Interviewer: The target is a DUF4268 domain-containing protein, with this sequence: MFSKAEAQQMKKEFWTSFAEAYPRKWMLYDTKIKDVTFKFYIDNKKAQVMLEIEPKDDEKRKIYFEKIESLKSILHEEFLPEAIFEKDYYLETGKAVSRIWVELIGISLYNMASWAMIFRFFSINMDAFERFFYEYEDYIKDLEINT

The starting minibinder is: MISEETKELAKRAAQIIIEYGFDEDGSIAFDRKAFEKAGKSREETEILYEALLAFLDYLREQR

In silico complex, binder last:
Amino acid sequence: MFSKAEAQQMKKEFWTSFAEAYPRKWMLYDTKIKDVTFKFYIDNKKAQVMLEIEPKDDEKRKIYFEKIESLKSILHEEFLPEAIFEKDYYLETGKAVSRIWVELIGISLYNMASWAMIFRFFSINMDAFERFFYEYEDYIKDLEINT
Amino acid sequence: MISEETKELAKRAAQIIIEYGFDEDGSIAFDRKAFEKAGKSREETEILYEALLAFLDYLREQR
Repeated sequence: MFSKAEAQQMKKEFWTSFAEAYPRKWMLYDTKIKDVTFKFYIDNKKAQVMLEIEPKDDEKRKIYFEKIESLKSILHEEFLPEAIFEKDYYLETGKAVSRIWVELIGISLYNMASWAMIFRFFSINMDAFERFFYEYEDYIKDLEINT
Repeated sequence: MISEETKELAKRAAQIIIEYGFDEDGSIAFDRKAFEKAGKSREETEILYEALLAFLDYLREQR
């Protein structure tokens, strides 16, 4: 069991170690779509690589999600076979966002022996997600024009 | 080759992302939003972010 100070230090060491082990231009550009963002997540149970869609306008959020969901077969077949699509993902605050993510379980931020596996998971899956976005970005961005 | 000034700027940029890049649910984006949360101007943000990208390119090429 780790103290608060030890846990905070491990978090800092984790992200520093990840950046050093996989020195890569994550998110070479913002998506150019307001409130559509690539993110990493890690806690004591799971790691995730995600695309999050959170425009304040719920109808706009759902339109973006549905556009990307229309590419689901391509995403699964060529990039991220296990990607999970959730149109209405509720945060603890009750706010609804949309997420598309892949997840690794059985690892922990607080288990340094699992870090190499987490780093590889982050690197491989974000690379694939970025390649998907880059290849289809004109189609995805045309949501702004569909009106 | 990458200058020592760029390496120092990249170190500062990485520290800002680690400190300020987390959202309320604990997720992190490696993007410009962290610099805004840290109170950096748009100009400062671009300088720091571009230095980080250049340094990461340099490190990748060394591998």

Where do they meet?

Designer: A binder loop spanning Phe22 to Phe30 lies against the target's helical Trp15 and the strand carrying Lys39 and Phe40. The binder's first helix also reaches Trp15, while its third covers the target loop around Pro23. Every structure and outcome here is a computed prediction, with no measurement behind it.

Interviewer: What does D25I do in the binder loop?

Designer: It is predicted to be strongly deleterious. Asp25 forms a salt bridge with target Arg99, despite sitting near target Glu52. Isoleucine cannot supply that charge, which may be why this candidate has no reliable placement. The start remains the incumbent.

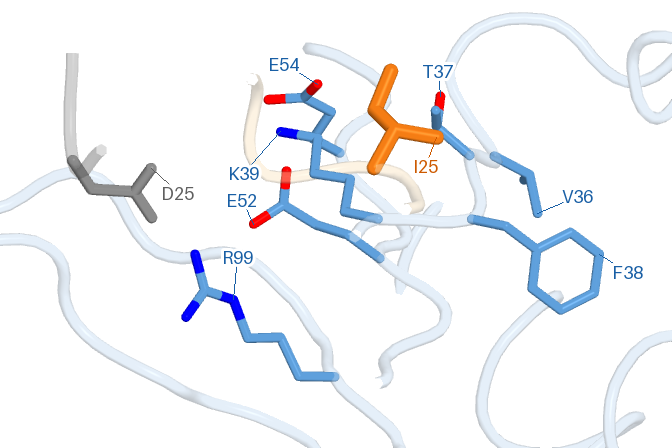
D25I laid onto the earlier pose, with the old side chain gray, the new one orange, and target residues including Glu52 and Arg99 blue. Only one of the repeated predictions is pictured each time, with dashes for its possible hydrogen bonds; the discussion ignores those that don't recur across predictions.

Interviewer: And F22Y, in the same loop?

Designer: That candidate is expected to be a much stronger binder and becomes the incumbent. Phe22 rests against target Lys11 and Trp15. Tyrosine hydrogen-bonds to Trp15, and binder Ser27 gains a hydrogen bond to target Lys39. An aromatic ring with a polar tip seems to suit this spot.

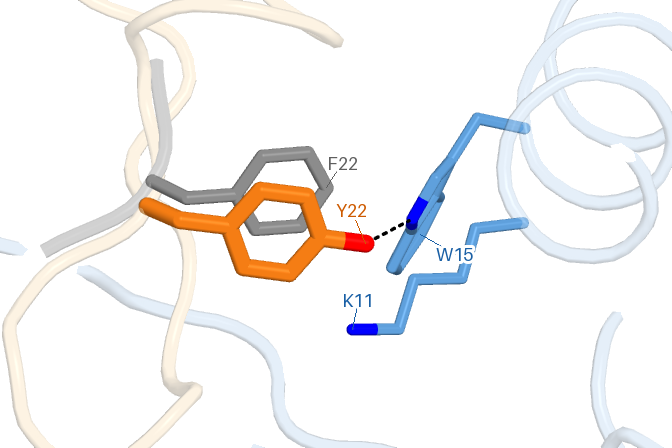
F22Y beside target Lys11 and Trp15.

Interviewer: What about F30V?

Designer: It is computed to be highly unfavorable, so Phe30 stays. That loop residue nestles among target Trp15, Phe18, Tyr29 and Phe40. Valine is probably too short to fill this aromatic pocket, and no dependable pose emerges.

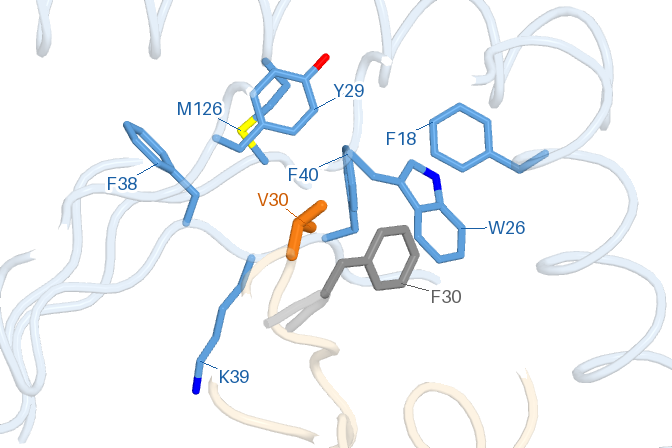
F30V with target Phe18, Trp26, Tyr29 and Phe40.

Interviewer: How does S27M fare?

Designer: By the score it is far inferior, and it is dropped. The loop's serine both touches and hydrogen-bonds to target Lys39. With methionine the binder's placement becomes uncertain, plausibly through added bulk, loss of the hydroxyl, or both.

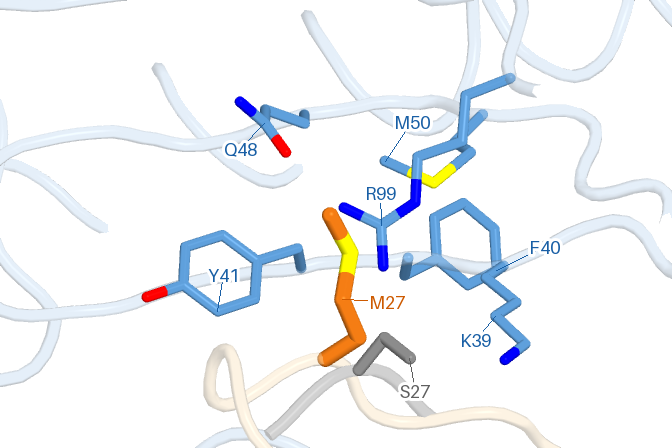
S27M near target Lys39, Tyr41 and Met50.

Interviewer: What happens with F30H?

Designer: A much weaker binder is expected, and the incumbent stands. Histidine keeps a ring, yet the complex has no trustworthy arrangement. Together with valine, this suggests that the pocket by target Trp15 and Phe40 needs both size and nonpolar character.

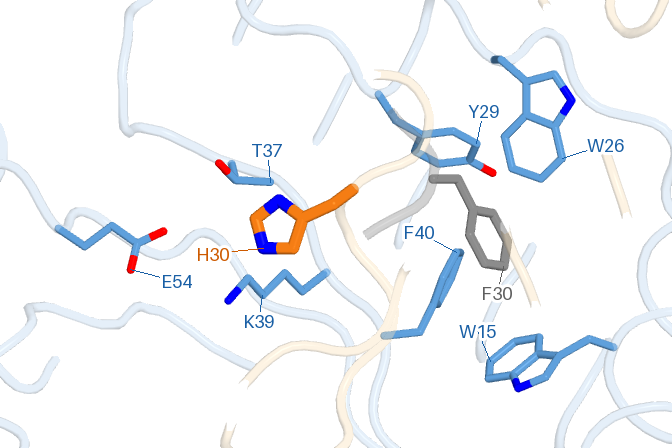
F30H laid onto the earlier pose, near target Trp15, Tyr29 and Phe40.

Interviewer: What about A14L, in the first helix?

Designer: It is predicted to be beneficial and is carried forward. Alanine has no consistent partner, whereas leucine reaches target Ala19, probably improving the nonpolar fit. Binder Tyr22 and Leu59 also pick up target Lys11 and Glu20 respectively, though binder Arg63 loses its hydrogen bond to the backbone of target Ala21.

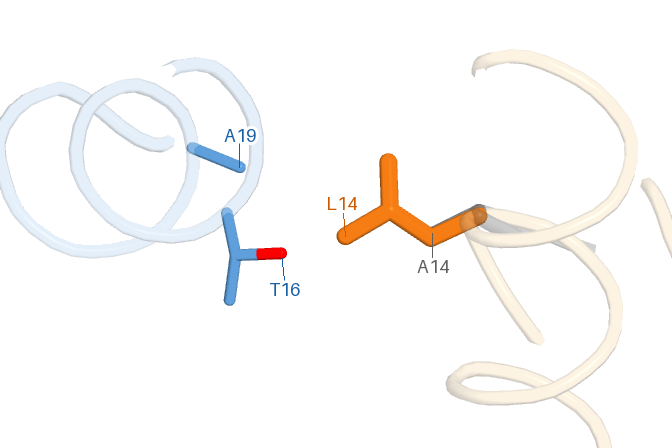
A14L facing target Thr16 and Ala19.

Interviewer: And L56F, in the third helix?

Designer: The prediction is neutral, so leucine stays. Leu56 touches target Pro23, and phenylalanine adds target Ala19 and Met27. Other contacts shift both ways, including binder Tyr22 leaving target Lys11, so gains and losses may cancel.

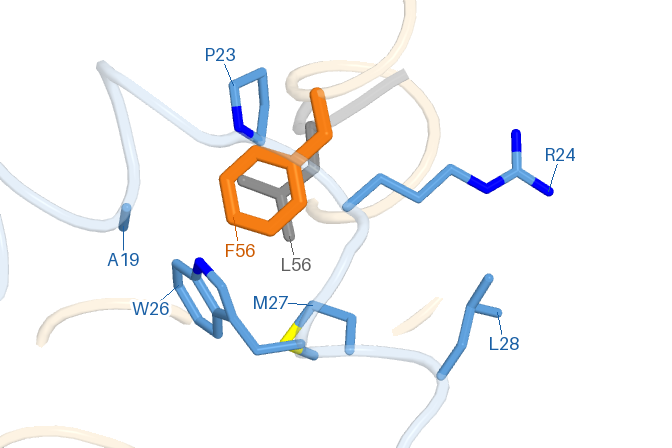
L56F with target Ala19, Pro23 and Met27.

Interviewer: How does L14E compare?

Designer: It is inferior by the score and is set aside. Glutamate still reaches target Ala19 but brings negative charge close to target Glu20. That repulsion may outweigh a new salt bridge from the binder's own Lys11 to Glu20.

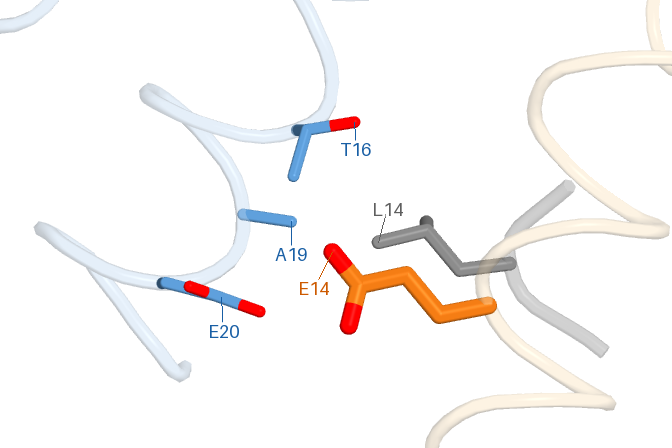
L14E near target Thr16, Ala19 and Glu20.

Interviewer: And Q15E, next door?

Designer: It is computed to make little difference, and Gln15 remains. Glutamine only grazes target Lys12 and Thr16. Glutamate settles against Lys12, but no salt bridge appears despite the opposite charges.

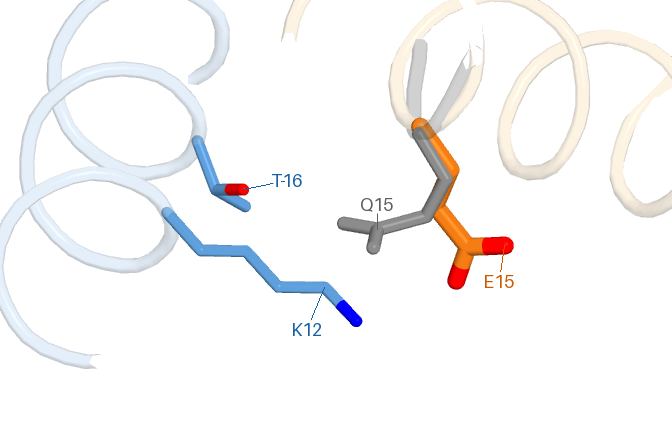
Q15E beside target Lys12 and Thr16.

Interviewer: What does L52Y do?

Designer: It is expected to give a weaker binder and is not kept. Leu52, in the third helix, leans on target Leu28, while tyrosine merely brushes target Ala19. The binder loop also loses contacts with target Lys11 and Lys39, suggesting that the larger ring disturbs the overall seating.

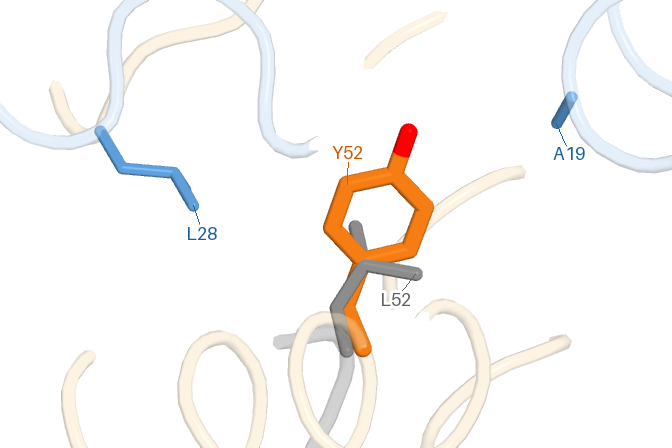
L52Y with target Ala19 and Leu28.

Interviewer: What about R63Q, at the binder's C-terminus?

Designer: This candidate is superior by the score and becomes the incumbent. Arginine at this stage hydrogen-bonds to the backbone of target Glu20. Glutamine bonds to the backbones of target Glu20 and Ala21 and lies against target Pro23. The shorter amide seems better matched to this helix end.

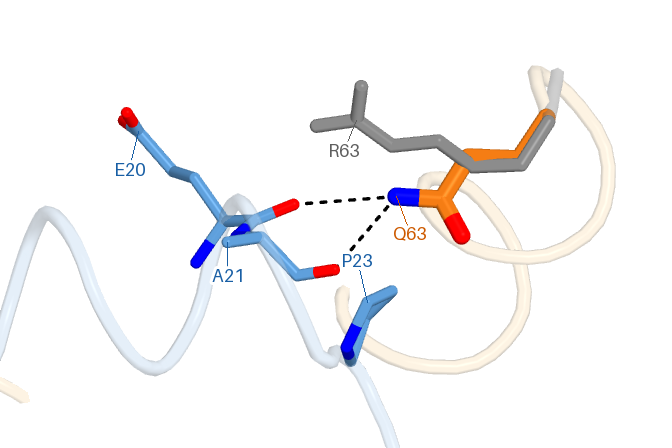
R63Q by target Glu20, Ala21 and Pro23.

Interviewer: And Y49A, in the third helix?

Designer: It is computed to be favorable and is retained. Tyrosine contacts target Leu28 and hydrogen-bonds to its backbone, while alanine hardly reaches it. A salt bridge from binder Asp57 to target Lys25 also goes. However, binder Phe30 gains a backbone hydrogen bond with target Tyr29, binder Lys33 bonds to target Thr37, and binder Leu56 shifts from target Leu28 to Met27. Removing bulk may let these neighbors settle better.

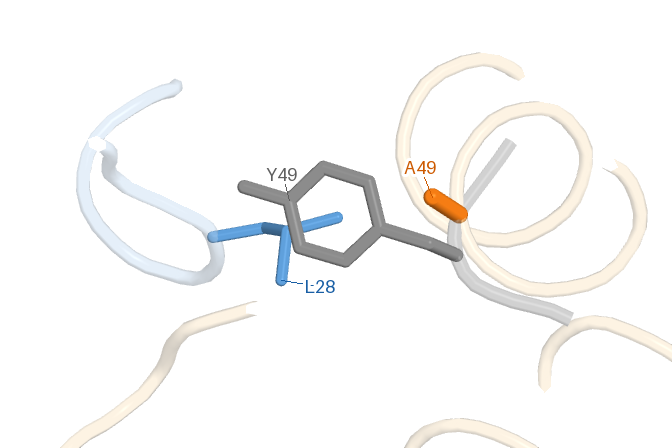
Y49A opposite target Leu28.

Interviewer: How does L14F fare?

Designer: It is predicted to be neutral, leaving leucine in place. The ring extends beyond target Ala19 to Trp15, Thr16 and Met27, but binder Gln15 and Leu59 lose their contacts with target Thr16 and Glu20. Extra nonpolar bulk appears tolerated without helping.

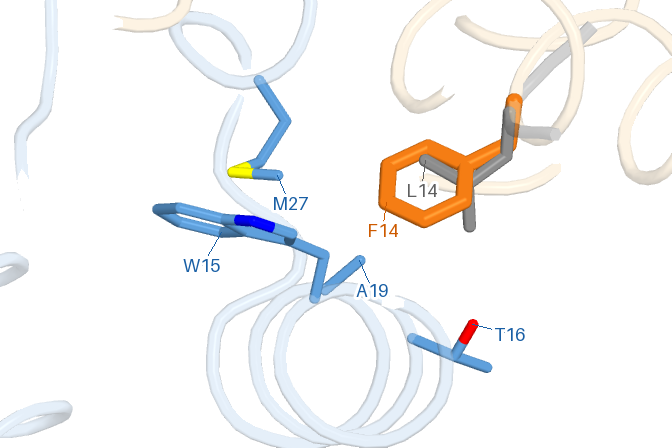
L14F among target Trp15, Thr16, Ala19 and Met27.

Interviewer: What happens with D31Y?

Designer: The edit is predicted to be severely deleterious and is discarded. This loop aspartate only skims target Leu28, Tyr29 and Thr37. Tyrosine presses against Leu28, but binder Phe30 loses its backbone bond to Tyr29, and binder Gln15 and Leu56 lose contacts too. The ring may push the loop out of position.

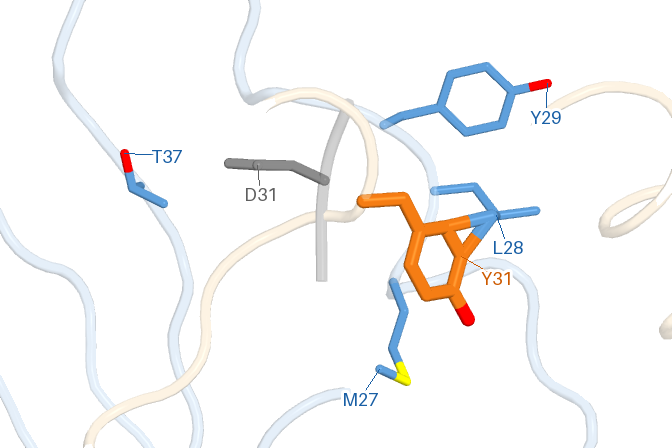
D31Y near target Met27, Leu28, Tyr29 and Thr37.

Interviewer: And Q63W?

Designer: Weaker binding is expected, so glutamine stays. Tryptophan finds no lasting contact, giving up target Pro23 and the backbone bonds to target Glu20 and Ala21. It probably cannot fit where the amide does.

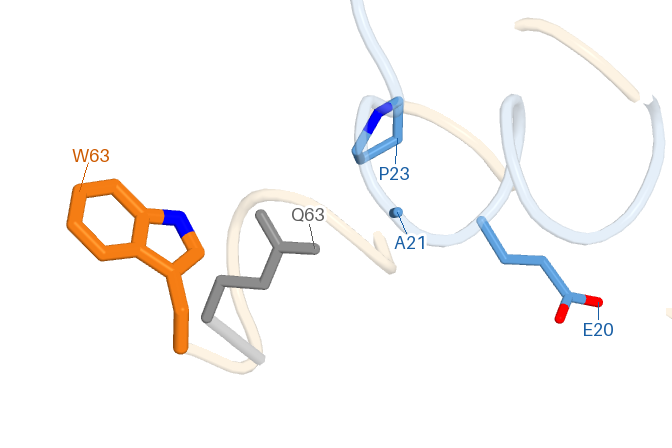
Q63W with target Glu20, Ala21 and Pro23.

Interviewer: What about L52P?

Designer: It is far inferior by the score, and the incumbent holds. Contact moves from target Leu28 to Met27. Binder Arg32 gains a salt bridge with target Asp30, but binder Gln15, Tyr22 and Leu56 all lose contacts. Proline lacks a backbone hydrogen-bond donor and likely distorts the third helix.

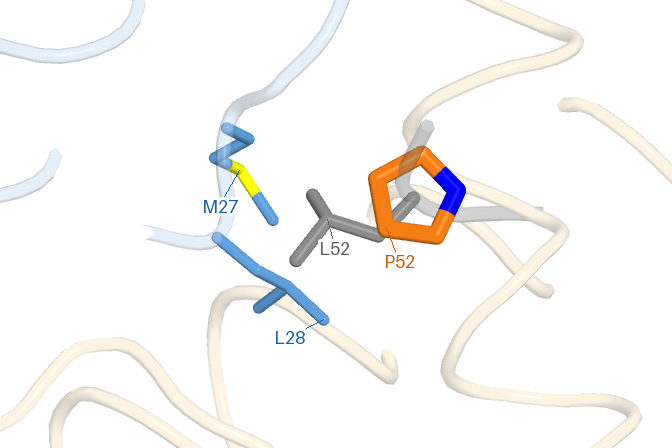
L52P beside target Met27 and Leu28.

Interviewer: Which candidate ranks highest overall?

Designer: The one carrying A14L+F22Y+Y49A+R63Q. Its interface is confidently modelled, and it is expected to be a much stronger binder than the start. Its sequence is: MISEETKELAKRALQIIIEYGYDEDGSIAFDRKAFEKAGKSREETEILAEALLAFLDYLREQQ

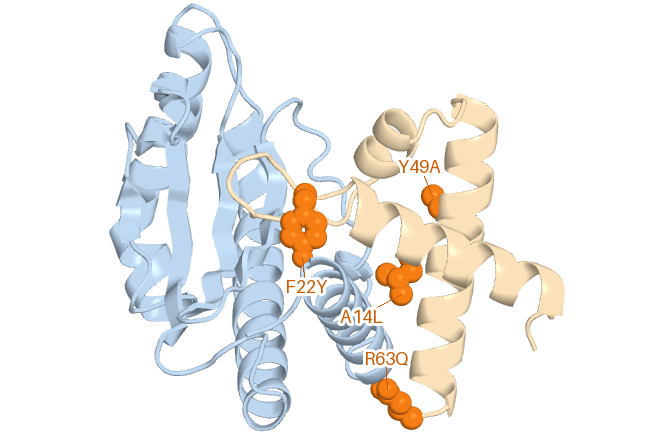
The whole final complex, with the target pale blue, the binder pale orange, and side chains that differ from the start as orange spheres.

Interviewer: What does this target want from a binder?

Designer: The predictions favor an interface carried by the binder loop: Phe30 in the aromatic pocket, Tyr22 hydrogen-bonded to target Trp15, Asp25 paired with target Arg99, and a small, polar Ser27 at target Lys39. Binder Ile28 pairs with the backbone of target Phe40, though no edit tests it.

Around that loop, they favor a sizable nonpolar side chain at binder position 14, alanine over tyrosine at 49, leucine at 52 and an amide at 63. They disfavor a smaller or more polar residue at 30, negative charge at 14, proline at 52, and bulky replacements at 27, 31, 52 or 63. Larger rings at 14 and 56 touch more of the target without predicted benefit, so each added contact needs weighing against what it displaces.